# Side-chain edits in a minibinder against an Abyssicoccus albus protein-tyrosine phosphatase

Target phosphatase sequence: MIIFVCTGNTCRSPLAESYAKTKLSSEVQSRGLFVTPGSIVSDESLQLIEMNELSSSSEPQQLTHEDLQDSTLYTMTAQHKDMILQMNPNANVLMLSEIIGVENDVLDPYGQSFVAYEKAFEQIKHYIDHIDL

Starting sequence of the 92-residue binder: SKNLSKKERKKERKKEKRVLMHGFMQVLVSLFYDLSEKVEKGEVSEEEKNKILLEAGELLKKFRAELRKDNDPSEAVRLLEKIKEFHKKNVQ

This is the structural model for those sequences.
């Protein structure tokens, strides 16, 4: 199973989940490192999912230790990856850009304009397109 | 004091913000798992855990908004100390 991880599972990782579900045959989910009770996917991410006719994302879910055992995890940033490795040094985790051999954080669109969400989405698509190549 | 270029000062501020965000997130993750353990032991209710996590989430919102500013990090440092004290208060 593939799990995409960002901070709150409301902005970046729902976009990654929806795009990857459309593109990949693997089971795909997403998580947040810290998910507040009752949080929902951002309107901007939902708009991008609808505009691009992508599969639905799941509701925000907290990353747990169980998630780290048998899944491949892709993080939006190096800091997300570092935090996962602190939880479990044996976790199968990469930051998303490492798929193409670079270290670039996916832009954090939280609290910013729709343009920031579009930029983050273009980064996410670029990297996911190289999974299973 | 040393006259760093505008570009160098911006790079240093970016590095500081990454360190502060990492520290803040470490505290939040610890808070989540420490509260989860207390719920498992019957020391805290699920409802009380959720209330505490919502308050921590409000602090995270303020912290992220502060990090977006191109200013002195003193308020972000204060918020980091606040979440550390919040964690101590709720898990000890």
């Amino acid at each position: 199973m593939i799990i995409f991880v960002c901070t709150g599972n409301t902005c970046r990782s729902p976009l990654a989940e929806s795009y990857a579900k459309t593109k990949l045959s693997s089971e795909v989910q997403s998580r947040g490192l810290f998910v507040t009770p009752g949080s929902i996917v951002s309107d901007e991410s939902l708009q991008l999912i609808e505009m691009n006719e992508l599969s639905s994302s799941s509701e925000p879910q907290q990353l747990t230790h169980e998630d780290l055992q048998d899944s491949t995890l892709y993080t939006m940033t190096a800091q997300h990856k570092d935090m996962i490795l602190q939880m479990n040094p044996n976790a199968n985790v990469l930051m998303l850009s490492e798929i193409i051999g670079v270290e670039n954080d996916v832009l954090d669109p939280y609290g910013q304009s729709f343009v920031a969400y579009e930029k983050a989405f273009e980064q996410i698509k670029h990297y996911i397109d190289h999974i299973d190549l | 004091s040393k006259n760093l270029s505008k570009k160098e000062r911006k790079k240093e501020r970016k590095k500081e913000k990454r360190v502060l965000m990492h520290g803040f997130m470490q505290v939040l993750v610890s808070l989540f798992y420490d509260l989860s353990e207390k719920v498992e032991k019957g020391e805290v209710s699920e409802e009380e855990k959720n209330k505490i996590l919502l308050e921590a989430g409000e602090l995270l919102k303020k912290f992220r908004a502060e990090l977006r500013k191109d200013n002195d990090p003193s308020e972000a440092v204060r918020l980091l100390e606040k979440i550390k004290e919040f964690h101590k208060k709720n898990v000890q």

The site on the target combined helical residues, including H65, Q79, M83 and M87, with loops carrying T7, L33 to P37, Q62 to T64 and D108 to Q112. The binder met it with two helices, the first supplying positions 18 to 33 and the second positions 50 to 68. Nothing described here was made or assayed, and all structures and binding effects are predictions. Each trial edited the running best, initially the starting design.

## Trial 1

The edits were Y33->F/A56->V/K61->E/R64->E. Binder Y33 had hydrogen-bonded to the target's L63 backbone and packed against its H65 and M87, while binder R64 formed a salt bridge with target D108. A56 and K61 only grazed the target.

Predicted binding fell far below that of the running best. F33 kept the packing but lost the hydrogen bond, and E64 placed a negative charge beside target D108. These changes probably outweighed the new contacts of V56 and E61 with target F34 and Y110, respectively.

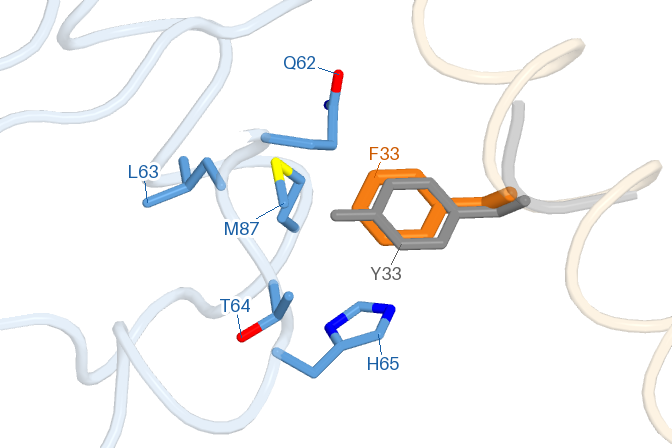
Y33->F near target L63, H65 and M87, with the old side chain gray, the new one orange and target residues blue. Each close-up shows one of several predicted models, with close polar atoms joined by dashes; the description keeps to bonds found in a majority of the models.

## Trial 2

In V19->L/L28->M/Y33->A/L53->Y, the binder's Y33 was replaced along with L28 and L53, which both rested on target F34. V19 had no stable contact.

Predicted affinity stood far below that of the running best. A33 no longer engaged the target, and Y53 held target P37 but not F34, although M28 and other first-helix residues packed on that ring. Losing the tyrosine at 33 was a plausible cause, though not an isolated one.

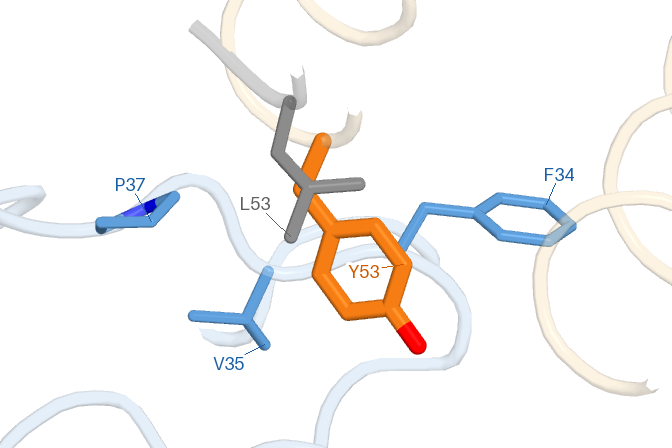
L53->Y beside target F34, V35 and P37.

## Trial 3

This trial combined R18->P/V19->A/M21->F/R64->W. Binder R18 had made a backbone hydrogen bond to target Q79, M21 brushed target T7 and Q79, and R64 touched target D108 and Y110.

Judged against the running best, the edits greatly diminished modelled binding. P18 preserved the backbone bond, and F21 packed against Q79. W64 hydrogen-bonded to D108 but lacked the charge pairing and the Y110 contact, which may explain much of the decline.

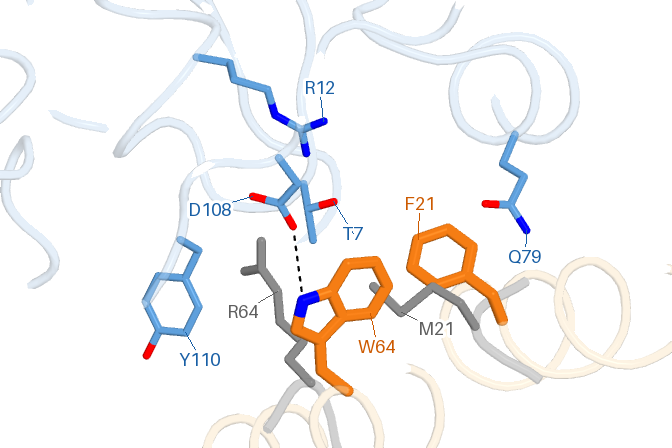
R64->W and M21->F with target T7, R12, Q79, D108 and Y110.

## Trial 4

K61->F replaced a second-helix lysine that had only skimmed target Y110.

The variant showed essentially unchanged predicted binding. F61 packed against Y110, while binder L54 lost touch with target P37. An added aromatic contact here apparently offered no net benefit.

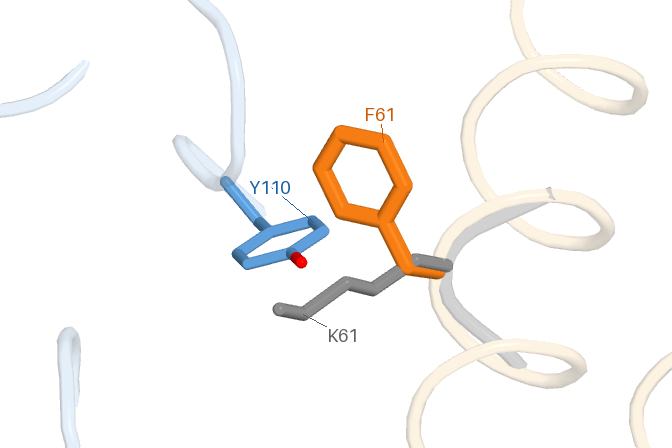
K61->F next to target Y110.

## Trial 5

R18->Y/Y33->E/A56->G/L60->I altered the binder residues bonded to target Q79 and L63, along with A56 and L60, which both lay lightly against target F34.

This combination worsened binding in the prediction. Y18 added packing on Q79 and a hydrogen bond to target D82. E33 hydrogen-bonded to target H65 but gave up the tyrosine's backbone bond and packing, suggesting that a polar contact could not replace the ring. Glycine may also have destabilized the second helix.

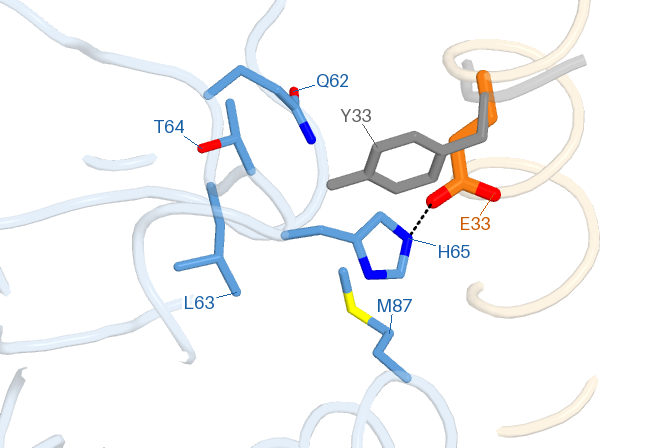
Y33->E among target Q62, L63, T64, H65 and M87.

## Trial 6

The edits were F32->N/G57->M/R64->M/R68->N. Binder F32 had leaned on target Q62, G57 lay close to target F34 and T36, R64 paired with target D108, and R68 hydrogen-bonded to the target's Y110 backbone.

Computed binding dropped sharply relative to the running best. The binder could not be placed reliably, so no new contacts could be read. Removing the ring and the salt bridge, or crowding the space at 57, could each have contributed.

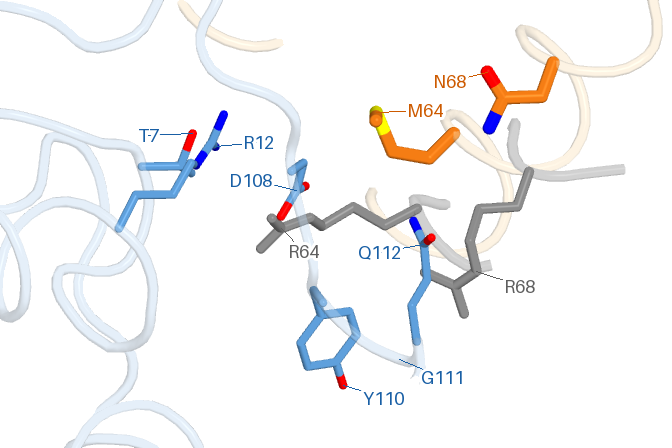
R64->M and R68->N with target R12, D108 and Y110 to Q112.

## Trial 7

M21->Q put a polar side chain where the binder's methionine had grazed target T7 and Q79.

Predicted affinity was about level with that of the running best. Q21 made only marginal contact with Q79, consistent with a position that contributed little.

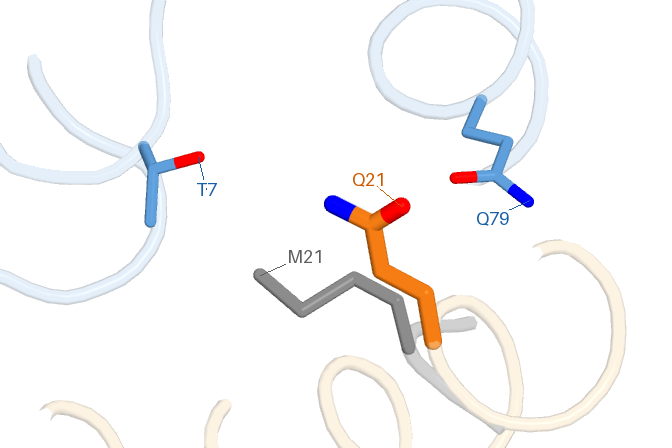
M21->Q near target T7 and Q79.

## Trial 8

V29->A shortened a first-helix side chain that had packed against target M83.

Compared with the running best, the edit diminished predicted binding. A29 made no lasting contact, and a new contact between binder M25 and target L33 did not compensate. As the only edit, it showed that position 29 mattered, probably by covering the nonpolar side chain of M83.

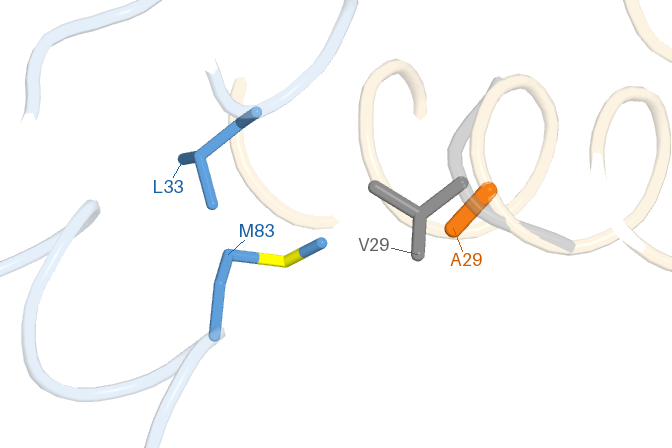
V29->A facing target L33 and M83.

## Trial 9

M21->T placed a small, branched residue at the binder position bordering target T7 and Q79.

The variant showed much the same computed binding. T21 packed against Q79, but binder R18 lost its backbone bond to that residue. Together with trial 7, this suggested a tolerant position.

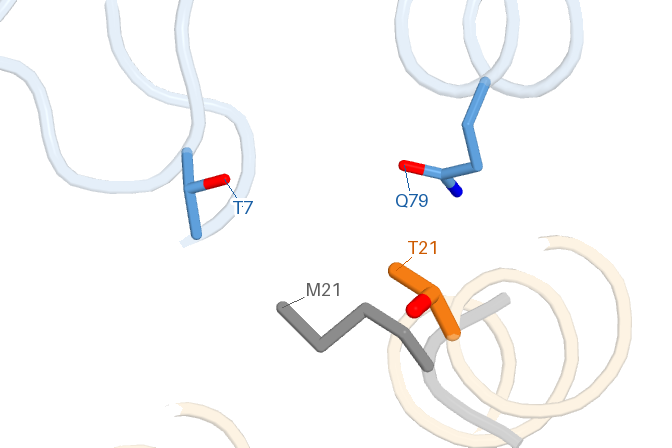
M21->T near target T7 and Q79.

## Trial 10

R18->D/Y33->A/L60->Q/R68->G replaced the binder residues that hydrogen-bonded to target Q79, L63 and Y110, as well as the loosely engaged L60.

These edits were predicted to worsen binding. D18 retained the backbone bond and Q60 remained peripheral, but neither A33 nor G68 kept a stable hold on the target. Those two truncations were the likeliest causes.

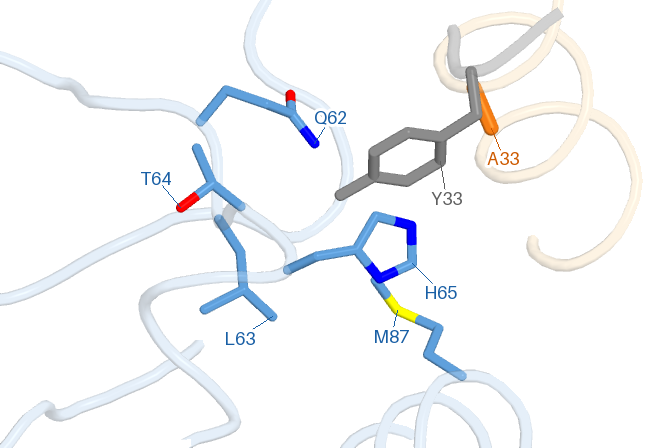
Y33->A with target Q62 to H65 and M87.

## Trial 11

The edits were L28->Y/N50->V/L54->Y/G57->W. Binder L28 had packed against target F34, N50 and L54 against target P37, and G57 had sat just off F34.

Modelled binding was far lower than for the running best. The binder adopted a different pose, with Y54 on target H65 and W57 against target L33, F34, H65 and M87. The large rings probably did not fit the original arrangement, and their new contacts did not make up for it.

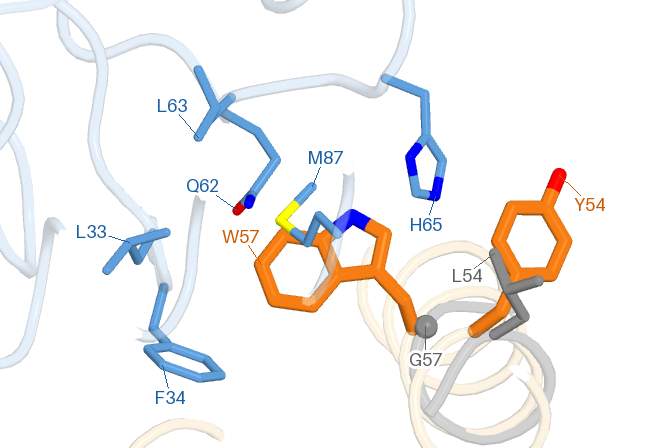
G57->W and L54->Y with target L33, F34, H65 and M87, the old binder laid onto the new pose.

## Trial 12

R18->Y/M25->D/V29->Y/Y33->S ran along the first helix. Binder R18 had bonded to target Q79, M25 and V29 shared target M83, and Y33 reached target L63, H65 and M87.

Expected affinity stood well below that of the running best, by a large margin. D25 hydrogen-bonded to target T7 but brought a charge against M83, Y29 moved to M87, and S33 lost contact. Disruption of this largely nonpolar patch probably outweighed the packing of Y18 on target Q79 and D105.

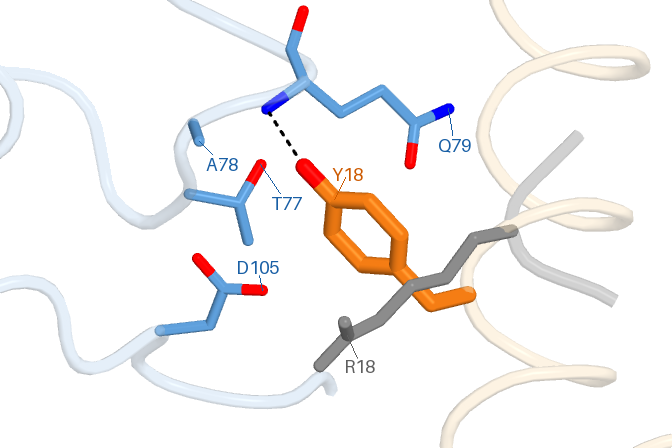
R18->Y beside target T77, A78, Q79 and D105.

## Trial 13

R68->L removed the binder arginine that had hydrogen-bonded to the backbone of target Y110.

Judged against the running best, the edit improved predicted binding, and the variant became the new running best. L68 packed against target G111 and Q112. A compact nonpolar group may have suited this loop better than a flexible, charged one. The small N68 and G68 of earlier trials would have offered less packing surface.

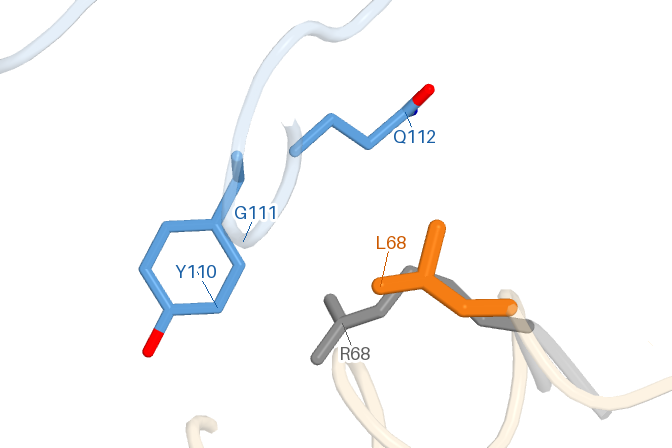
R68->L at target Y110, G111 and Q112.

## Trial 14

H22->Y/L28->A/Y33->S/A56->F was applied to the L68 design. There, binder H22 packed against target Q79 and M83, L28 and A56 met target F34, and Y33 held target L63 and M87.

The variant showed poorer predicted binding. Y22 extended to target D82 and Q86, and both A28 and F56 touched F34. S33, however, again lost the tyrosine's contacts, which may have masked any gain elsewhere.

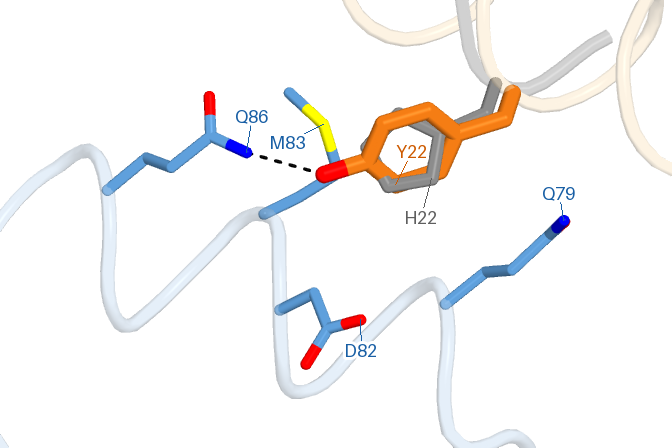
H22->Y with target Q79, D82, M83 and Q86.

## Trial 15

R18->S shortened the binder residue whose backbone hydrogen-bonded to target Q79.

This edit left computed binding about where it was. S18 kept that bond and gained further hydrogen bonding to Q79, while binder H22 slipped off target M83. Because the original bond used the main chain, the long arginine side chain was probably dispensable.

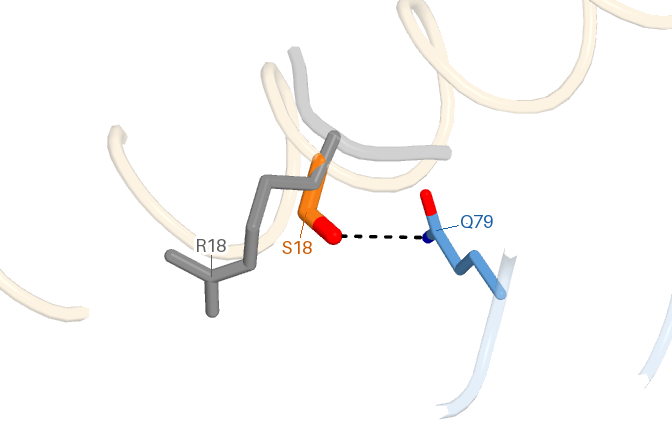
R18->S beside target Q79.

## Trial 16

The edits were M21->F/H22->Y/V29->I/L54->R. In the running best, binder M21 grazed target T7, H22 lay on target Q79 and M83, V29 on target L33 and M83, and L54 on target P37.

Predicted binding rose, and this variant became the running best. Y22 added packing against target D82, I29 and R54 kept their predecessors' partners, and F21 remained marginal. Fuller coverage around M83 by Y22 and I29 was a plausible reason, but no edit was isolated. F21 and Y22 had each appeared earlier in a variant predicted to be weaker, so their effects had to be read in context.

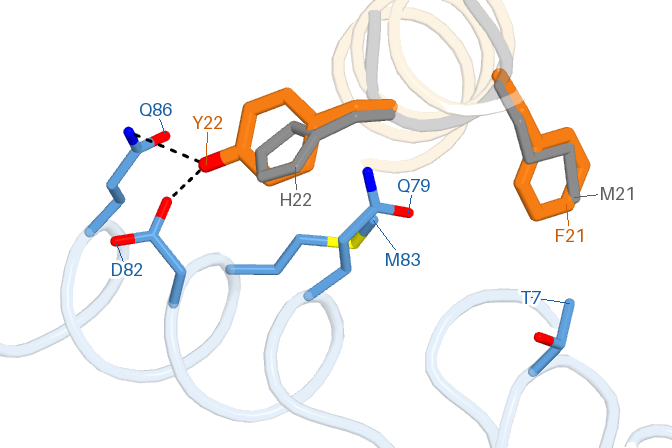
H22->Y and M21->F with target T7, Q79, D82, M83 and Q86.

## The resulting design

The best design overall came from trial 16 and carried M21->F/H22->Y/V29->I/L54->R/R68->L. It was predicted to bind far better than the starting design, with a confidently modelled interface.

Final binder sequence: SKNLSKKERKKERKKEKRVLFYGFMQVLISLFYDLSEKVEKGEVSEEEKNKILREAGELLKKFRAELLKDNDPSEAVRLLEKIKEFHKKNVQ

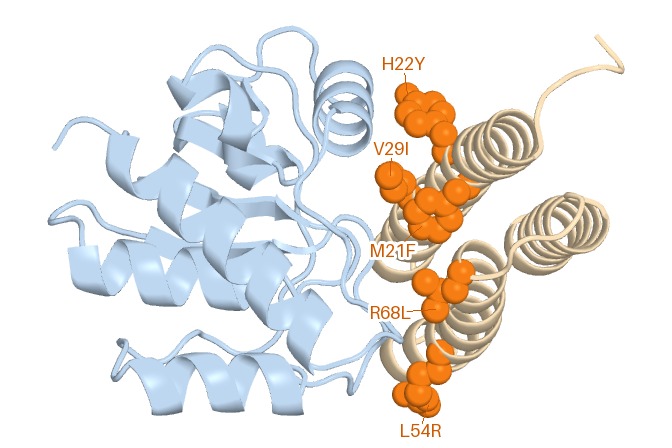
The final complex, with the target pale blue, the binder pale orange and side chains differing from the start as orange spheres.

## What the target wants from a binder

The predictions favored a mostly nonpolar first-helix face: tyrosine at 22, methionine at 25 and isoleucine at 29 around target M83, leucine at 28 on target F34, and phenylalanine at 32 on target Q62. They also favored tyrosine at 33, whose ring packed while its hydroxyl could reach the target's L63 backbone. On the second helix, they favored leucine at 53 against target F34 and P37, arginine at 64 opposite target D108, and leucine at 68 against target G111 and Q112.

Only the effects of alanine at 29 and leucine at 68 were isolated among the edits that changed predicted binding. Every variant replacing Y33 or R64 fared worse, but always with other edits present. Binder positions 18, 21 and 61 tolerated the single substitutions tried.

The predictions argued against shrinking position 29 and, less directly, against removing Y33 or R64, placing acidic residues at 25 or 64, or crowding G57 with a large side chain. Added contacts did not by themselves ensure better predicted binding, and the gains came in designs that kept Y33 and R64 in place.